# Mutations at a nanobody interface with a DnaA helix-turn-helix

The target was a DnaA helix-turn-helix protein from Sphingopyxis, possibly a single domain of it: MQVASPPSQSPADGRAPSLGALLVKIASAYFNVGDEKDLFRSGRMPCVCRARWAVAMVLYSDIGWGKKRIAKFLIKDKKAIHHGLKRARALYQTDPQFFAGVELLRKEVFL

The starting binder was a nanobody (VHH): QVQLVESGGGLVQPGRSLRLSCAASGYRLRYLTLAWYRQAPGKQRELVASIDDDGSTNYADSVKGRFTISRDNGKNTVYLQMNSLKPEDTAVYYCNVPGSNYWGQGTQVTVSS

Co-folded model of the target and the binder:
Amino acid sequence: MQVASPPSQSPADGRAPSLGALLVKIASAYFNVGDEKDLFRSGRMPCVCRARWAVAMVLYSDIGWGKKRIAKFLIKDKKAIHHGLKRARALYQTDPQFFAGVELLRKEVFL
Amino acid sequence: QVQLVESGGGLVQPGRSLRLSCAASGYRLRYLTLAWYRQAPGKQRELVASIDDDGSTNYADSVKGRFTISRDNGKNTVYLQMNSLKPEDTAVYYCNVPGSNYWGQGTQVTVSS
């Protein structure tokens, strides 16, 4: 069984994929986000927001990243992460596409 | 199945040391954030220490300078070295992935004369 690589902490280490980057790639493909870099921007397209908050939810709830670290990673303030996680929890319970997207991401986390 | 298994608790005299271990399984990833919490009877669980995937640590003020969290390289195993133990450290110590519902069964630490 292949274990996922550790996340990068160095700006110069752009060749080694981090867990955050892997989750962004998978979520962008699943939610049909054309440019995955949009997850790090201020746009409010529904597919982008759903992908972003699915990533945030897995990082927070399954991997144990703090809100401050997630905020830094997604280039958002901590209040945005707090509210996005609330939205994600609601979507997880009410939106089958979002639930399935989160579960797809979780397959990269759990055996 | 996600499992968190704590070990290393026991009965010790004040001023002594213990080392707790936690092994996490059921994850593909080698590098999780893992944390130690403790719960004394009738009280809420409180964070004691955490270590994230890049090695950054955080401690409760009540244990700073006495407790050290560390991790085993390449594994989801963490340790809590508890020095200069005091009676108020008496609790069940739990390992957890912060923000998750994944908890171990806990290991009892009792500090008494």

Residues are numbered sequentially along each chain, without an antibody numbering scheme. The site comprised target I63 and the loop after it, helical residues L19 and R69, and the C-terminal tail from R106 to L111. The binder's CDR1 ran along the tail and reached I63, CDR2 formed salt bridges with R69, and CDR3 touched both I63 and the tail.

All structures were computed, and every binding outcome was inferred from them rather than measured. In each round, a mutation was made in the incumbent, the best design so far, and was carried forward only if it outranked that design.

## CDR1 and CDR3 around target I63 and the tail

The first round introduced L29E in CDR1, where the leucine had packed against target L19 and V109. Predicted binding moved upward, and the variant became the incumbent. E29 lay against L19 and I63 and made a backbone hydrogen bond with V109, while binder Y27 gained a hydrogen bond to the backbone of target D62. The glutamate formed no salt bridge, so the benefit may have come from a flexible side chain that let the loop settle differently.

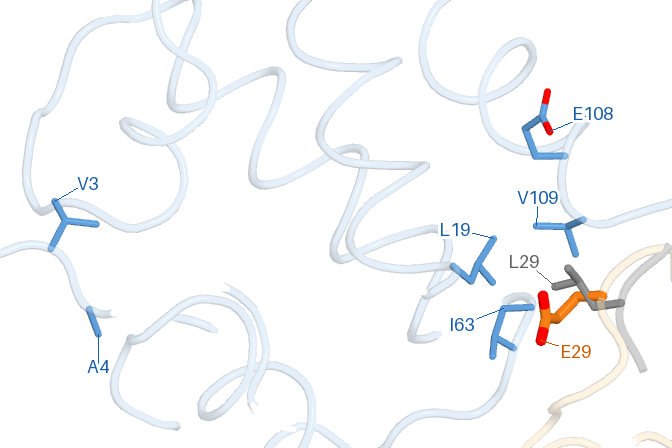
L29E near target L19, I63 and V109, with the old side chain in gray, the new one in orange and target residues in blue. These views use one predicted model apiece and draw its polar contacts as dashes; some don't hold up in repeat predictions, and the text doesn't count them.

Y31F removed the hydroxyl from a CDR1 tyrosine that only grazed target I63. The probable effect was a large impairment. The variant could not be placed on the target with confidence. Such slight contact did not explain the result, although the hydroxyl may have supported the loop's conformation.

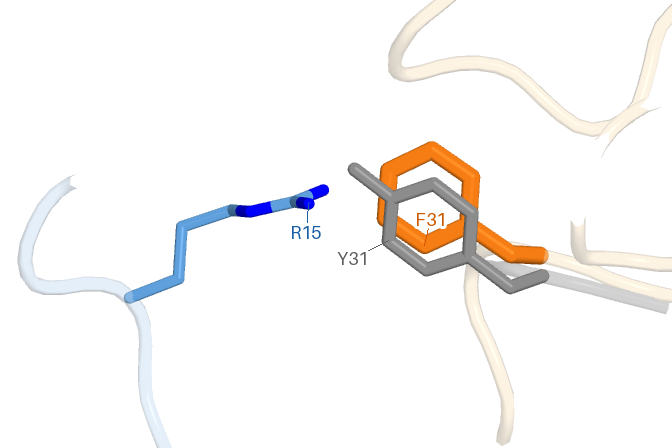
Y31F overlaid on the incumbent's pose, with target R15.

In CDR3, S100N replaced a serine that made marginal contact with target S61. Predicted affinity turned out lower. N100 was equally peripheral, but the hydrogen bonds from binder Y27 to target D62 and from binder Y102 to target R106 disappeared. The larger side chain may have acted indirectly, by disturbing the loops that held these tyrosines.

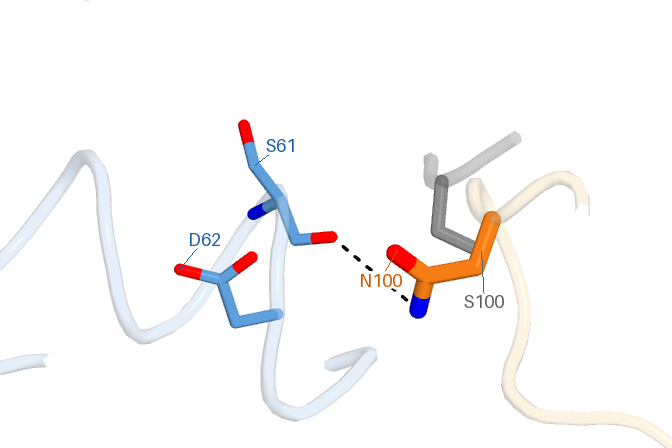
S100N beside target S61 and D62.

Y102V altered a CDR3 tyrosine that hydrogen-bonded to target R106 and rested against F110. Modelled binding fell steeply. No reliable binding mode emerged. Valine has neither a hydroxyl nor the reach of an aromatic ring, so it probably could not replace either interaction.

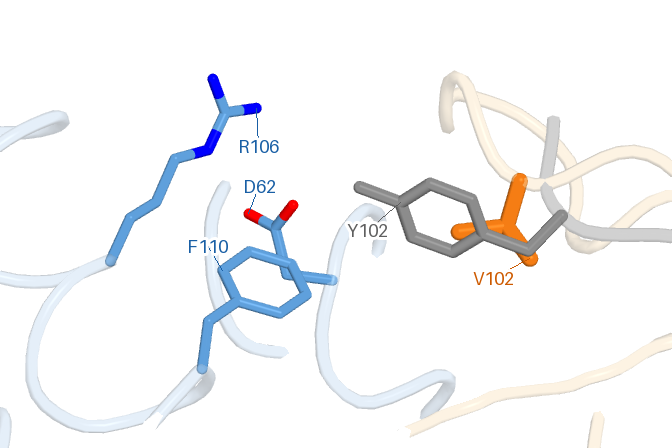
Y102V with target D62, R106 and F110.

R28T was made in CDR1. The arginine had hydrogen-bonded to the backbone of target K107 and F110, packed along E108, V109 and F110, and paired its own backbone with that of V109. The models indicated a severe impairment. The threonine variant's placement was uncertain. Arginine can lie along an extended segment while donating hydrogen bonds to exposed carbonyls, and threonine was presumably too short to do so.

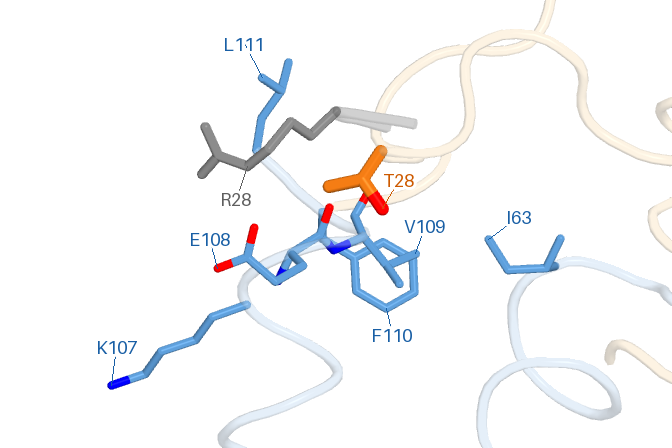
R28T overlaid on the incumbent's pose, beside target K107 through L111.

The neighboring mutation Y27V replaced a ring that packed on target V109 and F110 in a residue that also hydrogen-bonded to the D62 backbone. Affinity was predicted to be much lower. V27 retained only the V109 contact. Binder R28 exchanged its hydrogen bond to target K107 for one to E108, and binder E29 left target L19. New contacts from binder Y31 to L19 and from binder D52 to R69 evidently did not compensate. The tyrosine appeared to tie the target's tail to its D62 region, a distance valine could not span.

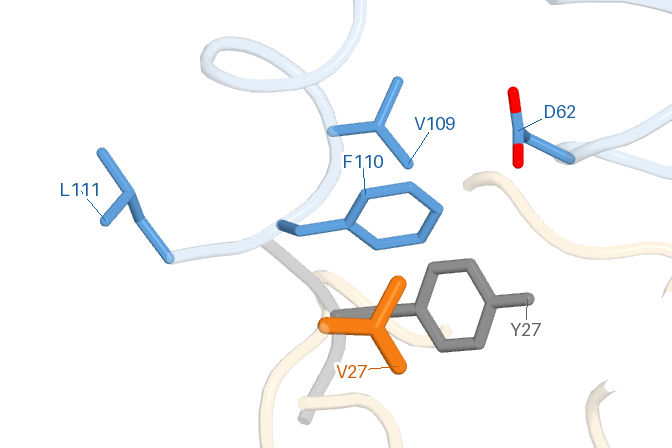
Y27V with target D62, V109, F110 and L111.

V97N placed an amide in CDR3 where valine had packed against target I63. The computed change in binding was sharply downward. The models did not support a dependable pose. A polar group facing isoleucine would give up hydration without finding a side-chain hydrogen-bond partner, which may account for the loss.

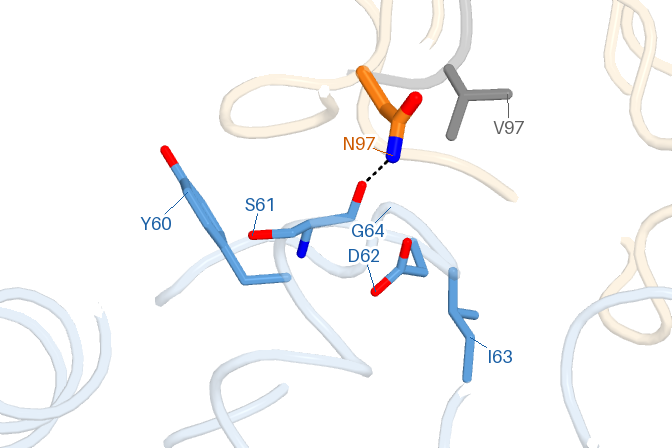
V97N beside target Y60 through G64, including I63.

Y27T returned to the tyrosine linking target D62 with V109 and F110. A major impairment was predicted. The variant lacked a trustworthy orientation on the target. Threonine offers a hydroxyl, but on a frame about as short as valine's, suggesting that a hydroxyl was of little use without the ring's length and surface.

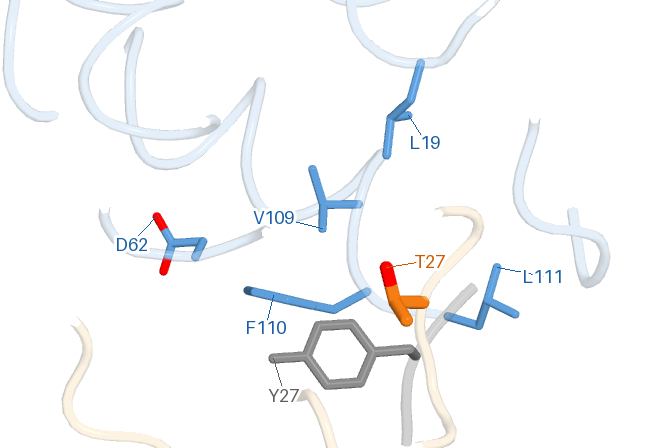
Y27T with target L19, D62, V109 and F110.

R28D reversed the charge of the residue that lay along the target's tail and bonded to the K107 and F110 backbone. Expected affinity came out far lower. No convincing complex was obtained. Aspartate cannot donate side-chain hydrogen bonds to carbonyls and might be repelled by target E108. Since neutral threonine had fared similarly, the loss of arginine's reach and donors was the simpler explanation.

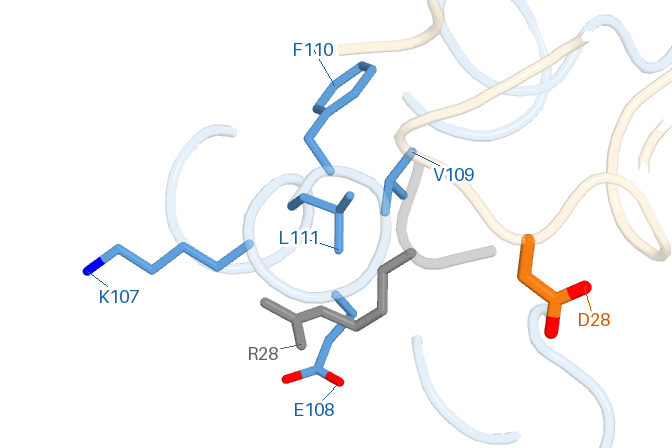
R28D overlaid on the incumbent's pose, with target K107, E108, V109, F110 and L111.

L32G removed a CDR1 side chain that packed on target I63. Predicted binding dropped markedly. The binder's position became poorly defined. Glycine probably both uncovered I63 and loosened the backbone next to binder T33, which hydrogen-bonded to the target's main chain at I63 and G64.

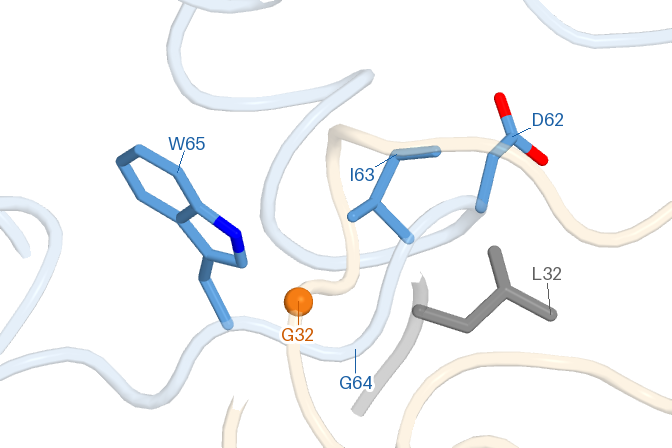
L32G overlaid on the incumbent's pose, beside target D62, I63, G64 and W65.

## CDR2 by target R69, and CDR1 along the tail

D54W introduced a large aromatic group in CDR2, where the aspartate had no consistent contact with the target. The probable result was an impairment. W54 packed against target R69, and the binder's pose shifted. Tryptophan can stack favorably with arginine, but accommodating its bulk may have cost more than the contact supplied.

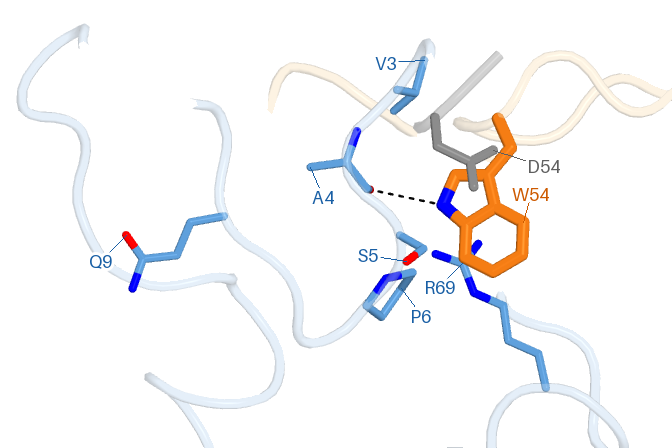
D54W near target R69 and N-terminal residues including P6 and Q9.

Y27R substituted a long, charged side chain for the CDR1 tyrosine that contacted target D62, V109 and F110. Modelled affinity proved much lower. The resulting pose was unreliable. Together with the valine and threonine variants, this suggested that length and hydrogen-bonding capacity were insufficient without a rigid aromatic surface.

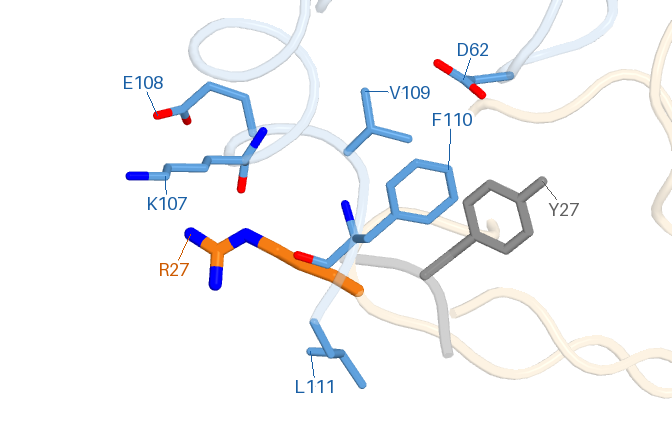
Y27R overlaid on the incumbent's pose, with target D62 and K107 through L111.

D54E lengthened the CDR2 aspartate, which had no stable target partner, by one methylene. Predicted binding rose, and the mutation joined L29E in the incumbent. E54 packed against target R69 and formed salt bridges with R69 and K72, while binder D53 gained contact with target W65. The extra length apparently brought the carboxylate within reach of this basic patch without the bulk of tryptophan.

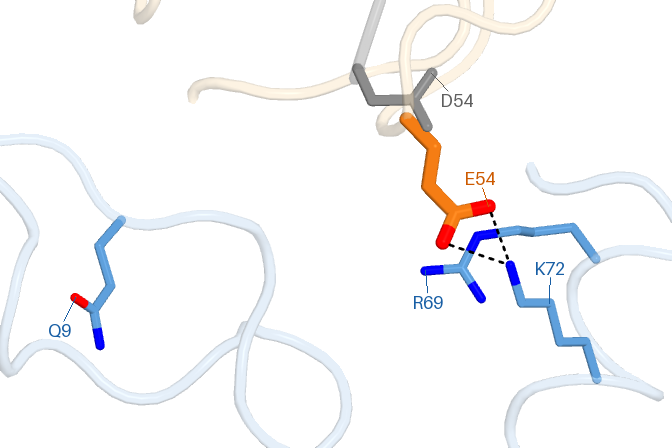
D54E with target Q9, R69 and K72.

## CDR3 and CDR1 at the margins of the site

G99N added a side chain at a CDR3 position that had only brushed target Y60 and S61. The models indicated an improvement, and this variant became the incumbent. N99 hydrogen-bonded to the backbone of target Y60 and W65, and it also packed on Y60 and hydrogen-bonded to its side chain. Binder P98 gained contact with target G64. An amide can both donate and accept hydrogen bonds, which probably suited these polar partners better than the nonpolar surface faced by position 97.

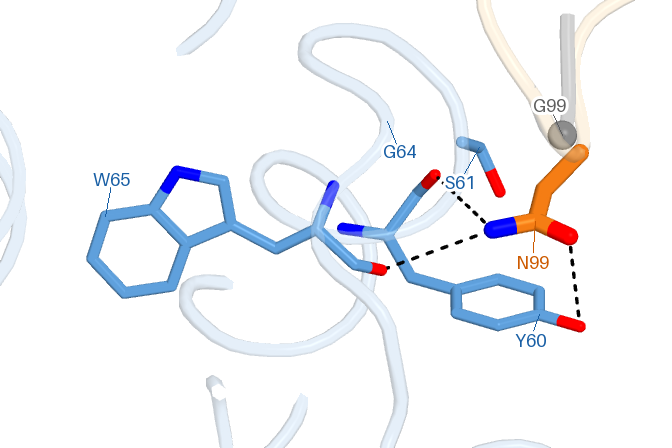
G99N among target Y60, S61, G64 and W65.

E29I restored a hydrophobic residue in CDR1, where the glutamate packed against target L19 and I63. Computed affinity turned out far lower. I29 made no persistent target contact. Binder Y27 lost its hydrogen bond to D62 and the packing it had by then acquired on I63, and binder R28 no longer packed on E108. Binder Y31 reached target L19 and binder Y102 bonded to target D62, without apparent rescue. Unlike leucine and glutamate, isoleucine branches next to the backbone, which may have distorted the loop despite its hydrophobic surroundings.

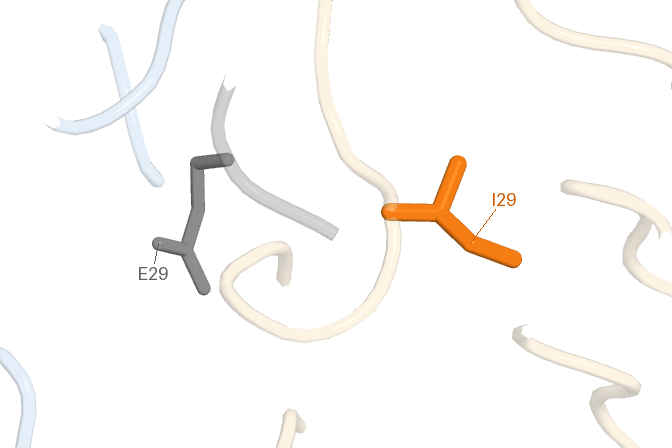
E29I, with the earlier binder overlaid on the variant's pose.

G26A added a methyl group to the CDR1 glycine whose backbone hydrogen-bonded with that of target L111. Binding was predicted to decline. A26 packed on target F110, but the L111 hydrogen bond was gone. Binder Y27 shifted from D62 and I63 toward L111, binder R28 traded packing on E108 for a bond to its backbone, and binder Y31 touched L19. Glycine may have allowed a backbone geometry that kept CDR1 aligned with the tail.

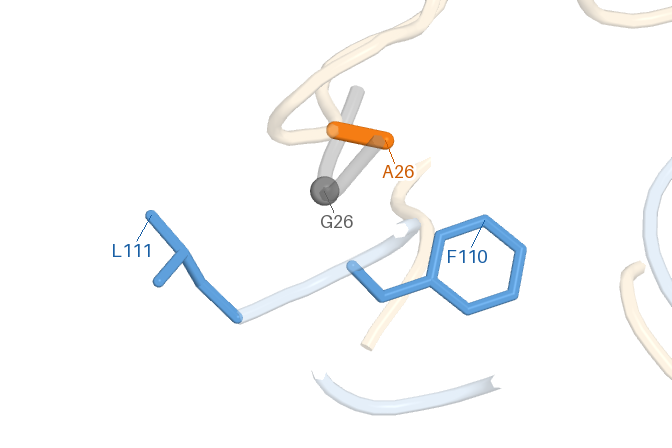
G26A beside target F110 and L111.

G26V put a larger, branched residue in place of the same glycine, the backbone partner of target L111. The probable impairment was large. V26 likewise contacted F110 and lost the L111 bond. Binder Y27 and E29 both left target I63, and binder E54 lost its salt bridge to K72, although binder D52 paired with R69 and binder Y102 with D62. The progression from glycine through alanine to valine was consistent with a position that had little tolerance for any side chain.

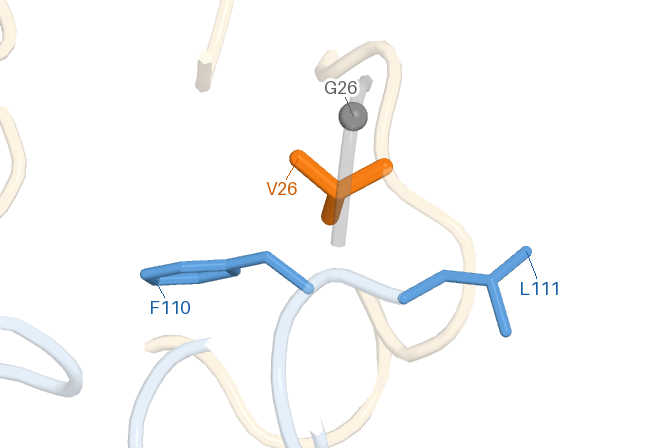
G26V beside target F110 and L111.

S100D introduced a negative charge at the CDR3 serine that skimmed target S61. Predicted affinity was substantially lower. D100 still scarcely contacted S61, and binder D52 gained a salt bridge with target R69. However, binder Y27 lost its contacts with D62 and I63, and binder E29 separated from L19. As with asparagine, the damage appeared elsewhere, so the local contacts did not explain it. Repulsion from target D62 may have added to the cost of a larger residue.

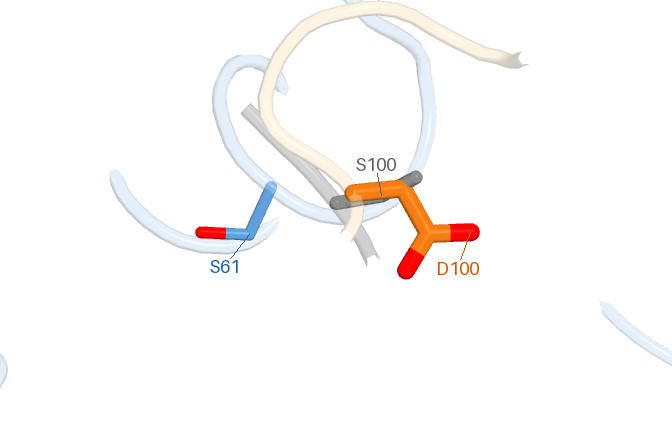
S100D beside target S61.

## The resulting interface

The best design carried L29E, D54E and G99N: QVQLVESGGGLVQPGRSLRLSCAASGYRERYLTLAWYRQAPGKQRELVASIDDEGSTNYADSVKGRFTISRDNGKNTVYLQMNSLKPEDTAVYYCNVPNSNYWGQGTQVTVSS

Its interface was modelled with confidence, and its predicted binding was far better than that of the starting nanobody.

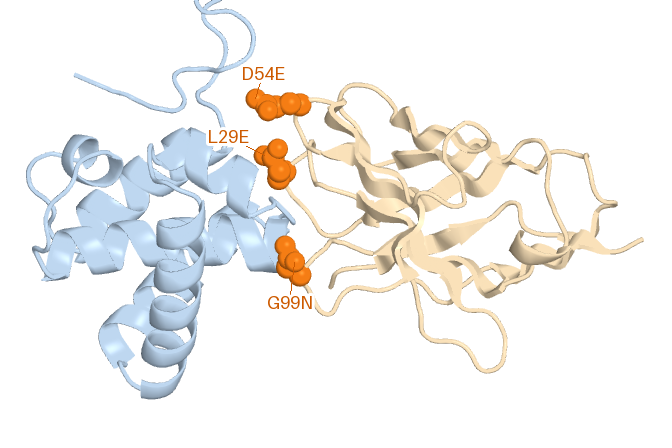
The final complex, with the target in pale blue, the binder in pale orange and the side chains that differ from the start as orange spheres.

The predictions favored a binder that held the target's tail and covered I63 at the same time. Along the tail, they favored glycine at binder position 26 for backbone pairing with L111, tyrosine at 27 to connect V109 and F110 with D62, arginine at 28 to bond with the exposed backbone, and tyrosine at 102 to engage R106 and F110. Around target I63, they favored nonpolar side chains at 32 and 97 and a flexible glutamate at 29. Binder T33 and V2 also contacted this surface but were not varied.

At the edges, the models preferred polar groups with suitable reach: glutamate at 54 for target R69 and K72, and asparagine at 99 for Y60 and the W65 backbone. They disfavored shortening the side chains at 27, 28, 32 and 102, losing the ring at 27, and placing an amide at 97, side chains at 26, isoleucine at 29 or tryptophan at 54. They also favored retaining binder Y31 and S100, where even conservative changes lowered predicted binding despite minimal contact with the target.